A phenylalanine on one of the target's helices, set between a tyrosine-bearing helix and a run of acidic residues, marked the site addressed here. The target was a type II toxin-antitoxin system PemK/MazF family toxin from an unclassified Spiroplasma, and the binder was a helical minibinder of 72 residues. Every interface described was a computer model, and every effect on binding was predicted from those models rather than measured.

Target sequence: MKKEYLINDIWIVNYSVPYKDKDKLLRPFIITNIINNIVYGIPLTSFRNNRYKPNLGDTIIKNNSLTQSIIKPYQITNLKEKFFIRKVGTVSSEIVKDINQKINNNTRQYLSMKNTHSISQEFIIEDYAEKIEQQNQKIIDLELQNEQKDQKITNLEFKTEELELELKLTKNKLLLQEEVFELE

Starting binder: SFEEILRRAADDFIRAAGNSPQVNGILFFQLMRMVRELVREHDLSLEEIERLLRVVADIVGRAMAEYDREQQ

Predicted structure:
């Protein structure tokens, strides 16, 4: 009996454990289906408002004036009970109904269209787009590293100038001491 | 093989959840996600992806047909 888990519930879950060696990746998770005592749901992903253009298959929940949460039906999965940490809220039944309608519609459309060539091209395009995004992120990281190295070089140049000045002053003090000794 | 990976995952899923139209929709999305992961991990060709997508259609189609027969 699953008295603690209800459709429409939002729970904090440990979403990283199914993906091996990740640390504790706690994510909000909407329960969308309970079938034969197996709990199914979708994790929430937050994005800033004004920066996301939803796909037709997405469901959006507005969190506040700056952020919104995105629900992607293709991420539906089940989690073992031990990964559910605590309940934090609920969503409207209309949101879960919309998610289930999108799951059913996409499945039926795929099977009726028999359009595997076009879908295969989409998968290749998605893979390339992901690789490009990863390369762009790596470029950003490298640019940040270069900026940090440039700052370190500037600091070392300043310190070198300080040490050169100190050395010059020390040499001048020694020269003056030698001149005093030579007046005897 | 990749086909065997998909068919075993589908069998395990249906064994755990039962066969129903709602389960078939969830199974479809889980299998499509698995194909995307295989494409990413193994740089599959267009031809290999088309083959795997036909396997997904066969798996889900058979599950839906089996459900329909049981309702008669």
């Amino acid at each position: 009996m699953k008295k603690e888990y209800l459709i429409n519930d939002i729970w904090i879950v440990n979403y990283s454990v199914p993906y091996k060696d990740k640390d504790k990746l706690l994510r909000p998770f909407i329960i969308t289906n309970i079938i034969n005592n197996i709990v199914y749901g979708i994790p929430l992903t937050s994005f800033r408002n004004n920066r996301y253009k939803p796909n037709l298959g997405d469901t959006i929940i507005k969190n506040n004036s700056l952020t919104q949460s995105i629900i992607k039906p293709y991420q539906i999965t089940n989690l073992k009970e031990k990964f559910f940490i605590r309940k934090v809220g609920t969503v409207s039944s209309e949101i879960v109904k919309d998610i289930n309608q999108k799951i059913n519609n996409n499945t039926r459309q795929y099977l009726s269209m028999k359009n595997t060539h076009s879908i295969s091209q989409e998968f290749i395009i998605e893979d390339y787009a992901e690789k490009i995004e990863q390369q762009n992120q790596k470029i950003i990281d490298l640019e940040l590293q270069n900026e940090q190295k440039d700052q370190k070089i500037t600091n070392l140049e300043f310190k070198t100038e300080e040490l050169e000045l100190e050395l010059k002053l020390t040499k001048n003090k020694l020269l003056l001491q030698e001149e005093v000794f030579e007046l005897e | 093989s990749f086909e065997e990976i998909l068919r075993r995952a589908a069998d395990d899923f249906i064994r755990a959840a039962g066969n129903s139209p709602q389960v078939n929709g969830i199974l479809f999305f889980q299998l499509m996600r698995m194909v995307r992961e295989l494409v990413r991990e193994h740089d599959l060709s267009l031809e290999e992806i088309e083959r795997l997508l036909r396997v997904v259609a066969d798996i889900v189609g058979r599950a839906m047909a089996e459900y329909d027969r049981e309702q008669q």

A script chose the substitutions, always in the binder, and each design was compared with the current lead, initially the starting sequence.

The first design, combining phenylalanine 13 to proline, alanine 16 to aspartate and phenylalanine 29 to tyrosine, was computed to be unfavorable. Originally, Phe13 lay against target Tyr40, Ala16 grazed target Asn36 and Ile38, and Phe29 sat among target Tyr74, Ile76, Ile103 and Asn106. The variant could not be placed reliably. Proline may have disrupted the first helix, although no substitution was isolated.

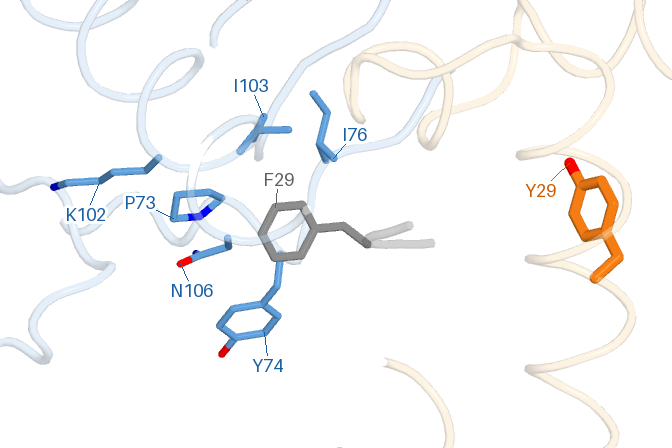
Phenylalanine 29 to tyrosine, laid onto the earlier pose near target Tyr74, Ile76 and Ile103, with the old side chain gray, the new one orange and target residues blue. Each close-up shows one of several predicted models, with close polar atoms joined by dashes; only those that persist from model to model count as bonds in the text.

Phenylalanine 29 to asparagine with methionine 32 to arginine was computed to be favorable, and this design became the current lead. The smaller Asn29 retained target Tyr74 and Ile76 but gave up Ile103 and Asn106. Arg32 stayed against target Tyr110 and exchanged the methionine's contact with Phe123 for a salt bridge to Glu126. That charge pairing plausibly outweighed the lost packing.

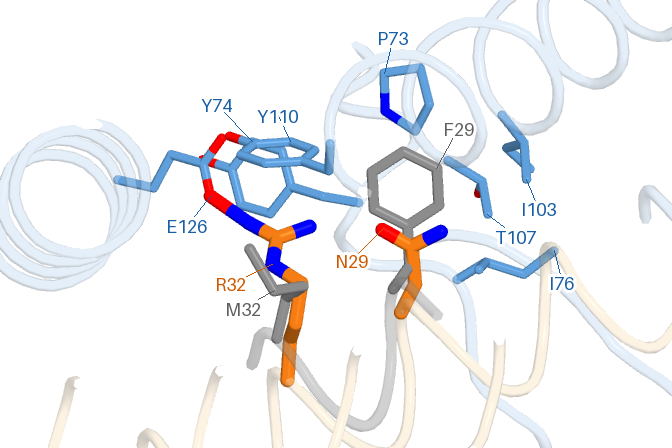
Phenylalanine 29 to asparagine and methionine 32 to arginine, with target Tyr74, Ile76, Tyr110 and Glu126.

Proline 21 to tyrosine, glutamine 22 to leucine, phenylalanine 28 to tyrosine and leucine 53 to phenylalanine were together computed to be unfavorable. Tyr21 gained packing against target Asn104 and Arg108 and a hydrogen bond to the latter, whereas Leu22 lost the glutamine's hold on target Asn33 and Ile35. Positions 28 and 53 kept their partners, and the contacts did not clearly explain the decline.

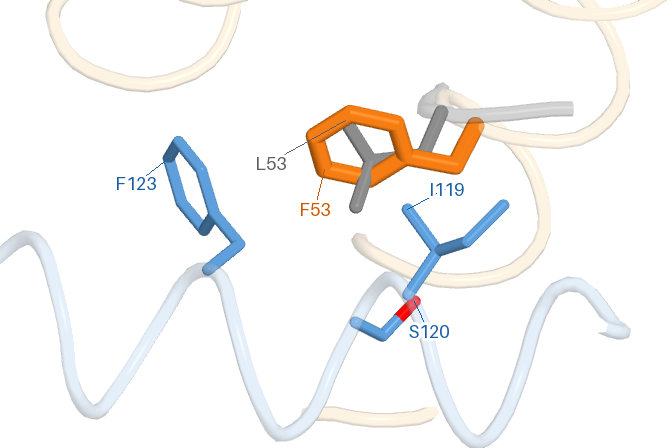
Leucine 53 to phenylalanine beside target Ile119, Ser120 and Phe123.

With valine 23 to aspartate, glutamate 37 to glutamine and isoleucine 49 to valine, the computed result was neutral, and the current lead stood. Asp23 largely withdrew from target Ile35, which binder Phe13 and Ala17 now covered, perhaps in compensation. Gln37 merely brushed the target, and the shorter Val49 still reached target Phe123.

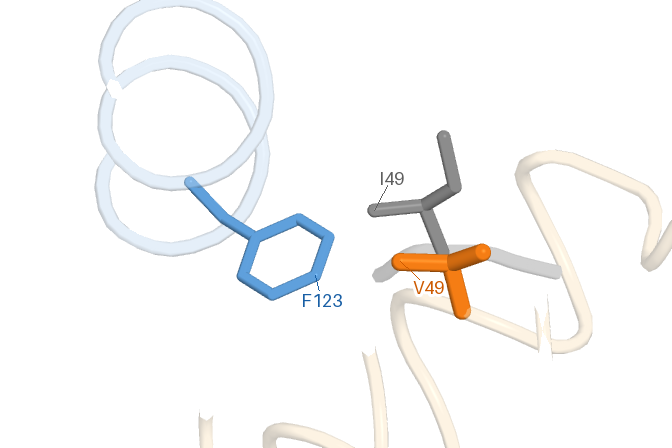
Isoleucine 49 to valine next to target Phe123.

The design carrying arginine 33 to lysine, valine 35 to tyrosine and arginine 36 to asparagine was computed to be neutral and was not retained. Lys33 traded a hydrogen bond with target Tyr15 for bonds to Thr77 and the Ile76 backbone, while Tyr35 kept target Phe123 and bonded to Ser120. Asn36 forfeited the arginine's salt bridges to target Glu126 and Asp127, so gains and losses may have cancelled.

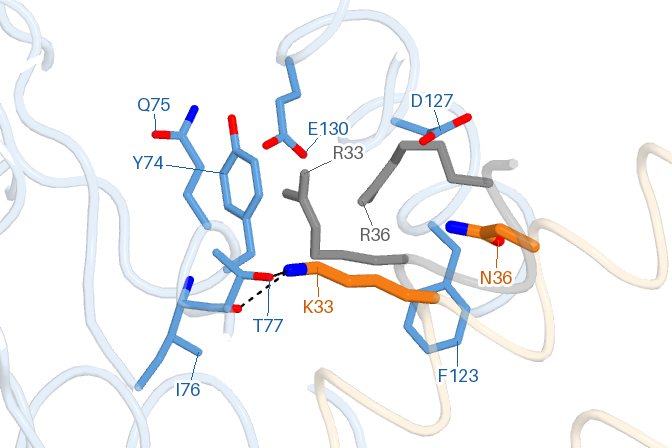
Arginine 33 to lysine and arginine 36 to asparagine, with target Ile76, Thr77, Phe123 and Asp127.

Leucine 46 to isoleucine with alanine 57 to lysine was computed to make little difference, leaving the current lead unchanged. Ile46 lost the leucine's contact with target Ile124. Lys57 extended along target Leu111, which alanine had scarcely reached, and hydrogen-bonded to the Met113 backbone.

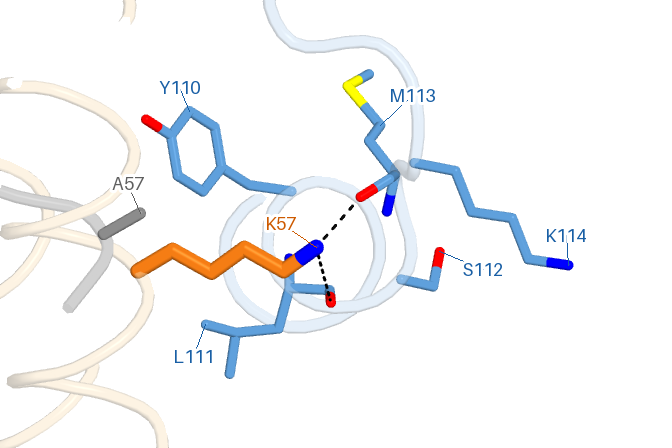
Alanine 57 to lysine near target Leu111 and Met113.

Phenylalanine 2 to aspartate, asparagine 29 to tyrosine, glutamate 50 to asparagine and alanine 57 to leucine were jointly computed to be favorable and were carried forward. Tyr29 recovered target Ile103 while keeping Tyr74 and Ile76, and Leu57 settled against target Tyr110, Leu111 and Ile119. Position 2 remained off the interface, and Asn50 lacked the glutamate's hydrogen bond to target His117. Fuller burial of nonpolar surface was the likeliest explanation. Evidently, tyrosine 29 had not been inherently incompatible with the site in the first design.

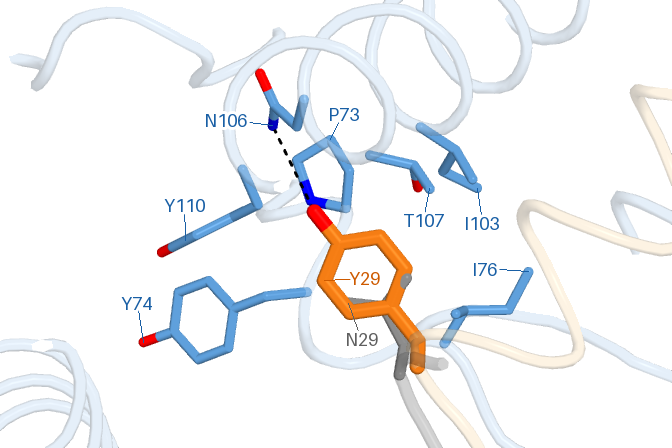
Asparagine 29 to tyrosine among target Tyr74, Ile76, Ile103 and Asn106.

The combination of isoleucine 26 to leucine, glutamine 30 to methionine and leucine 38 to tyrosine was computed to be favorable and became the current lead. Leu26 kept target Asn33 and Ile76 but released Ile35 and Tyr40. Met30 remained against target Tyr40, replacing a hydrogen bond to Asn78 with packing against Thr77, while position 38 made no lasting contact. Binder Arg40 also regained a salt bridge to target Asp127, so the benefit may have been partly indirect.

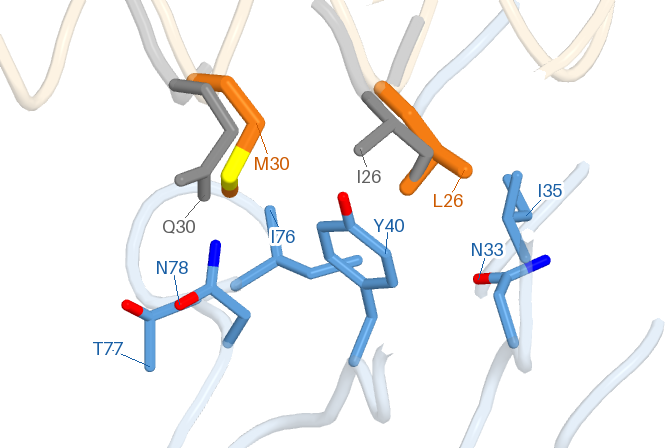
Isoleucine 26 to leucine and glutamine 30 to methionine, with target Asn33, Tyr40, Ile76 and Thr77.

Leucine 26 to phenylalanine, arginine 32 to lysine, arginine 33 to tyrosine and valine 35 to proline were computed to be strongly unfavorable as a set. No dependable binding arrangement emerged. In the current lead, Arg32 and Arg33 had paired with target Glu126 and Glu130, respectively, and Val35 had rested on target Phe123. A proline in the middle of the binder's second helix could have distorted this whole face, although the other substitutions may have contributed.

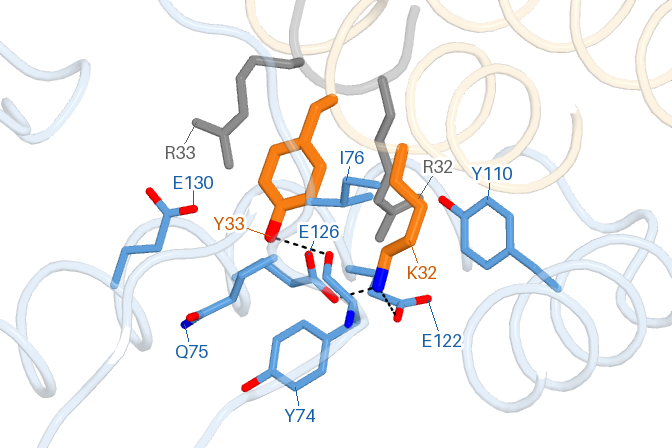
Arginine 33 to tyrosine and arginine 32 to lysine, with target Tyr74, Glu126 and Glu130.

Tyrosine 29 to glutamate together with methionine 64 to glutamine was computed to be unfavorable. Glu29 preserved the tyrosine's hydrogen bond to target Asn106 but no longer reached Ile103. Gln64 abandoned the methionine's contacts with target Thr107, Arg108 and Leu111. Both substitutions put more polar groups against partly nonpolar surfaces, which probably cost packing.

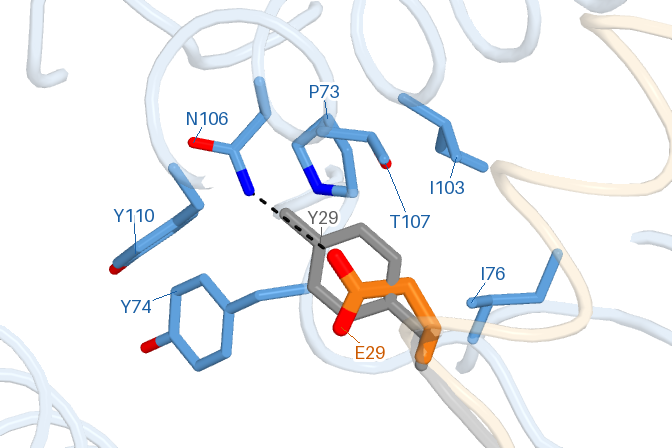
Tyrosine 29 to glutamate near target Tyr74, Ile76, Ile103 and Asn106.

For glutamine 22 to glutamate with leucine 26 to asparagine, the computed effect was unfavorable. Glu22, previously a marginal position, gained a hydrogen bond to target Asn100, but Asn26 only skimmed target Asn33 and Ile76, where leucine had fitted closely. The new bond apparently did not repay the lost hydrophobic contact.

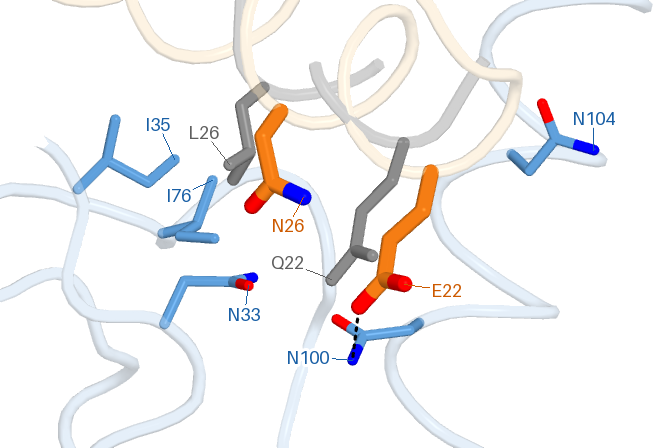
Leucine 26 to asparagine and glutamine 22 to glutamate, with target Asn33, Ile76 and Asn100.

Arginine 36 to lysine, arginine 40 to methionine and methionine 64 to isoleucine gave a design computed to be unfavorable. Lys36 still paired with target Asp127 and reached Glu130, but lost Glu126 and a hydrogen bond to the Phe123 backbone. Met40 left the interface, removing salt bridges to target Asp127 and Glu130, and Ile64 kept only a faint contact with target Leu111. Weaker charge pairing and shorter reach were both plausible causes.

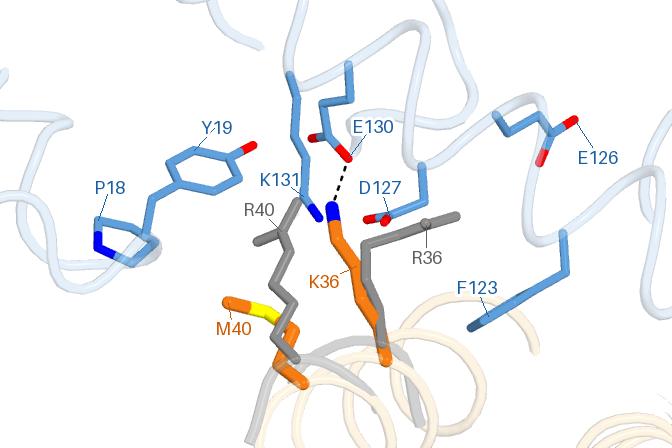
Arginine 36 to lysine and arginine 40 to methionine, with target Phe123, Glu126, Asp127 and Glu130.

Tyrosine 29 to histidine, methionine 30 to glutamine, asparagine 50 to glutamate and leucine 57 to alanine were collectively computed to be unfavorable. His29 lost target Ile103, Gln30 loosened from target Tyr40 and Thr77, and Ala57 retreated from target Tyr110 and Leu111. Glu50 formed hydrogen bonds with target Ser120, but these seemed insufficient to offset the thinner packing.

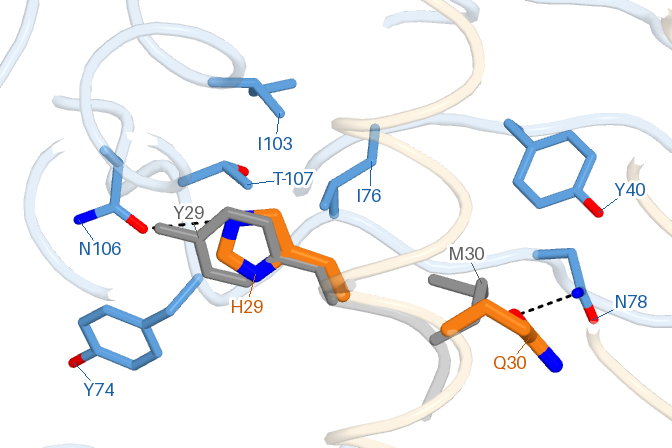
Tyrosine 29 to histidine and methionine 30 to glutamine, with target Tyr40, Tyr74, Ile76 and Ile103.

Pairing phenylalanine 28 to tyrosine with arginine 33 to glutamate was computed to be unfavorable. Tyr28 kept the same partners, target Thr107 and Tyr110. Glu33, however, lost the arginine's contact with target Thr77, its bond to the Tyr74 backbone and its salt bridge to Glu130. Charge reversal was the more probable cause, since a carboxylate neither donates hydrogen bonds to backbone carbonyls nor attracts another acid.

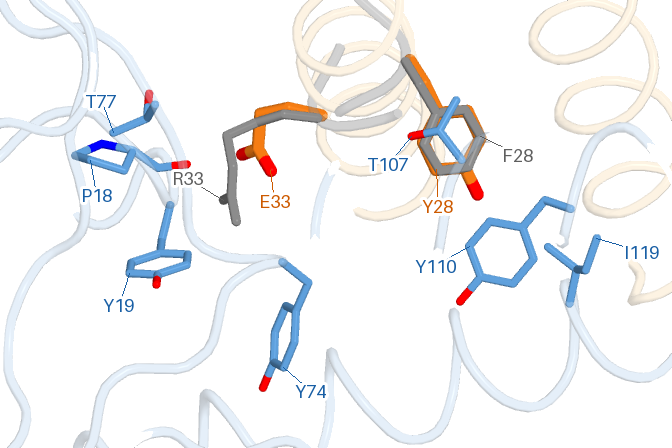
Arginine 33 to glutamate and phenylalanine 28 to tyrosine, with target Tyr74, Thr77, Thr107 and Tyr110.

Arginine 33 to valine with asparagine 50 to methionine was computed to be unfavorable. Val33 made only glancing contact with target Ile76 and Thr77 and could not reproduce the arginine's polar bonds. Met50 shifted from target Thr116 and Ser120 to His117. Taken with the earlier lysine, tyrosine and glutamate variants, this suggested that position 33 suited a long, positively charged donor.

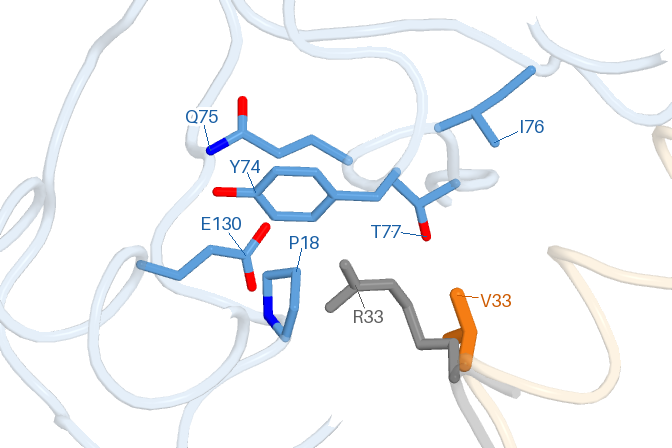
Arginine 33 to valine near target Tyr74, Ile76, Thr77 and Glu130.

Valine 39 to alanine with leucine 53 to phenylalanine was computed to be favorable and replaced the current lead. Ala39 gave up only a marginal contact with target Phe123. Phe53 kept target Ile119 but exchanged Ser120 and Phe123 for Tyr110, a suitable partner for an aromatic ring. Binder Arg32 gained target Glu122, and Arg33 traded Glu130 for bonds to the Gln75 and Ile76 backbone. Phe53 had not engaged Tyr110 in the third design, so its value may have depended on context.

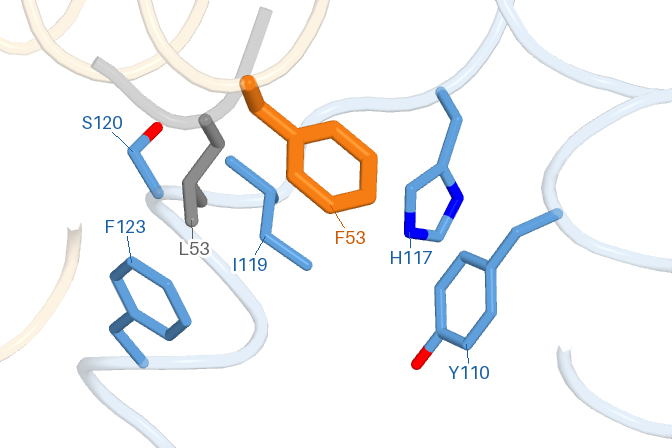
Leucine 53 to phenylalanine among target Tyr110, Ile119 and Phe123.

Alanine 17 to asparagine, asparagine 50 to glutamate and leucine 57 to phenylalanine were together computed to be strongly unfavorable. Asn17 stayed against target Ile35, while Glu50 swapped hydrogen bonds with target Ile119 and Ser120 for one to His117. Phe57 lost target Tyr110 and moved toward Thr116 and Ile119, and binder Arg32 lost target Glu122. The bulkier ring may have displaced the third helix, but the contacts did not fully explain so large a decline.

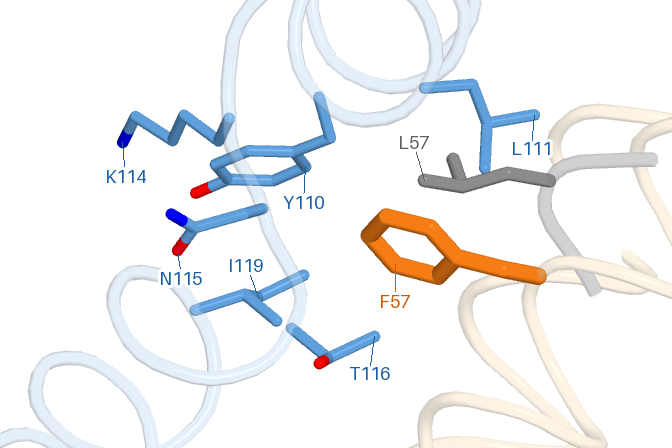
Leucine 57 to phenylalanine near target Tyr110, Leu111, Thr116 and Ile119.

The best design overall was the one that introduced Ala39 and Phe53, having inherited Asp2, Leu26, Tyr29, Met30, Arg32, Tyr38, Asn50 and Leu57. It was computed to be far more favorable than the start, with a confidently modelled interface.

Final binder: SDEEILRRAADDFIRAAGNSPQVNGLLFYMLRRMVREYAREHDLSLEEINRLFRVVLDIVGRAMAEYDREQQ

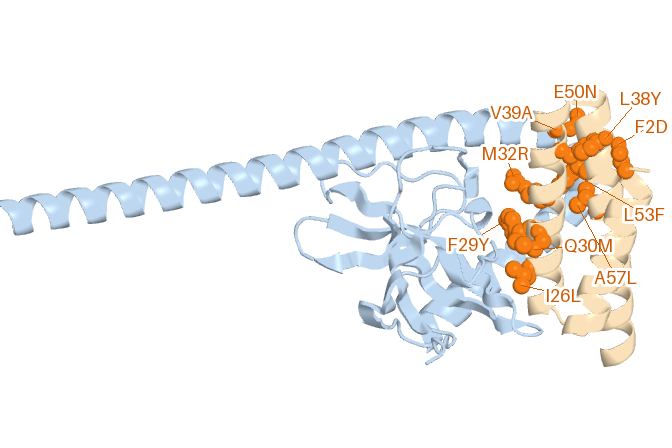
The final complex, with the target pale blue, the binder pale orange and side chains differing from the start as orange spheres.

Although no substitution was tested alone, the predictions favored a binder with hydrophobic patches alongside a basic stripe. Leu26, Tyr29 and Met30 covered the surface around target Tyr40, Tyr74 and Ile76, with the tyrosine long enough to reach Ile103 and bond to Asn106, while Phe13 and Ala17 covered target Ile35. Phe28, Phe53, Leu57 and Met64 enclosed the target helix bearing Tyr110 and Leu111. Arginines at binder positions 32, 36 and 40 matched target Glu122, Glu126, Asp127 and Glu130, with the first two also lying against Phe123. Position 33 suited a basic donor for the backbone of target residues 74 to 76, and position 50 a short amide beside target Ser120. The predictions argued against prolines within the binding helices, acidic or nonpolar residues at 33, small or more polar replacements in the hydrophobic patches and, more tentatively, an aromatic ring at 57.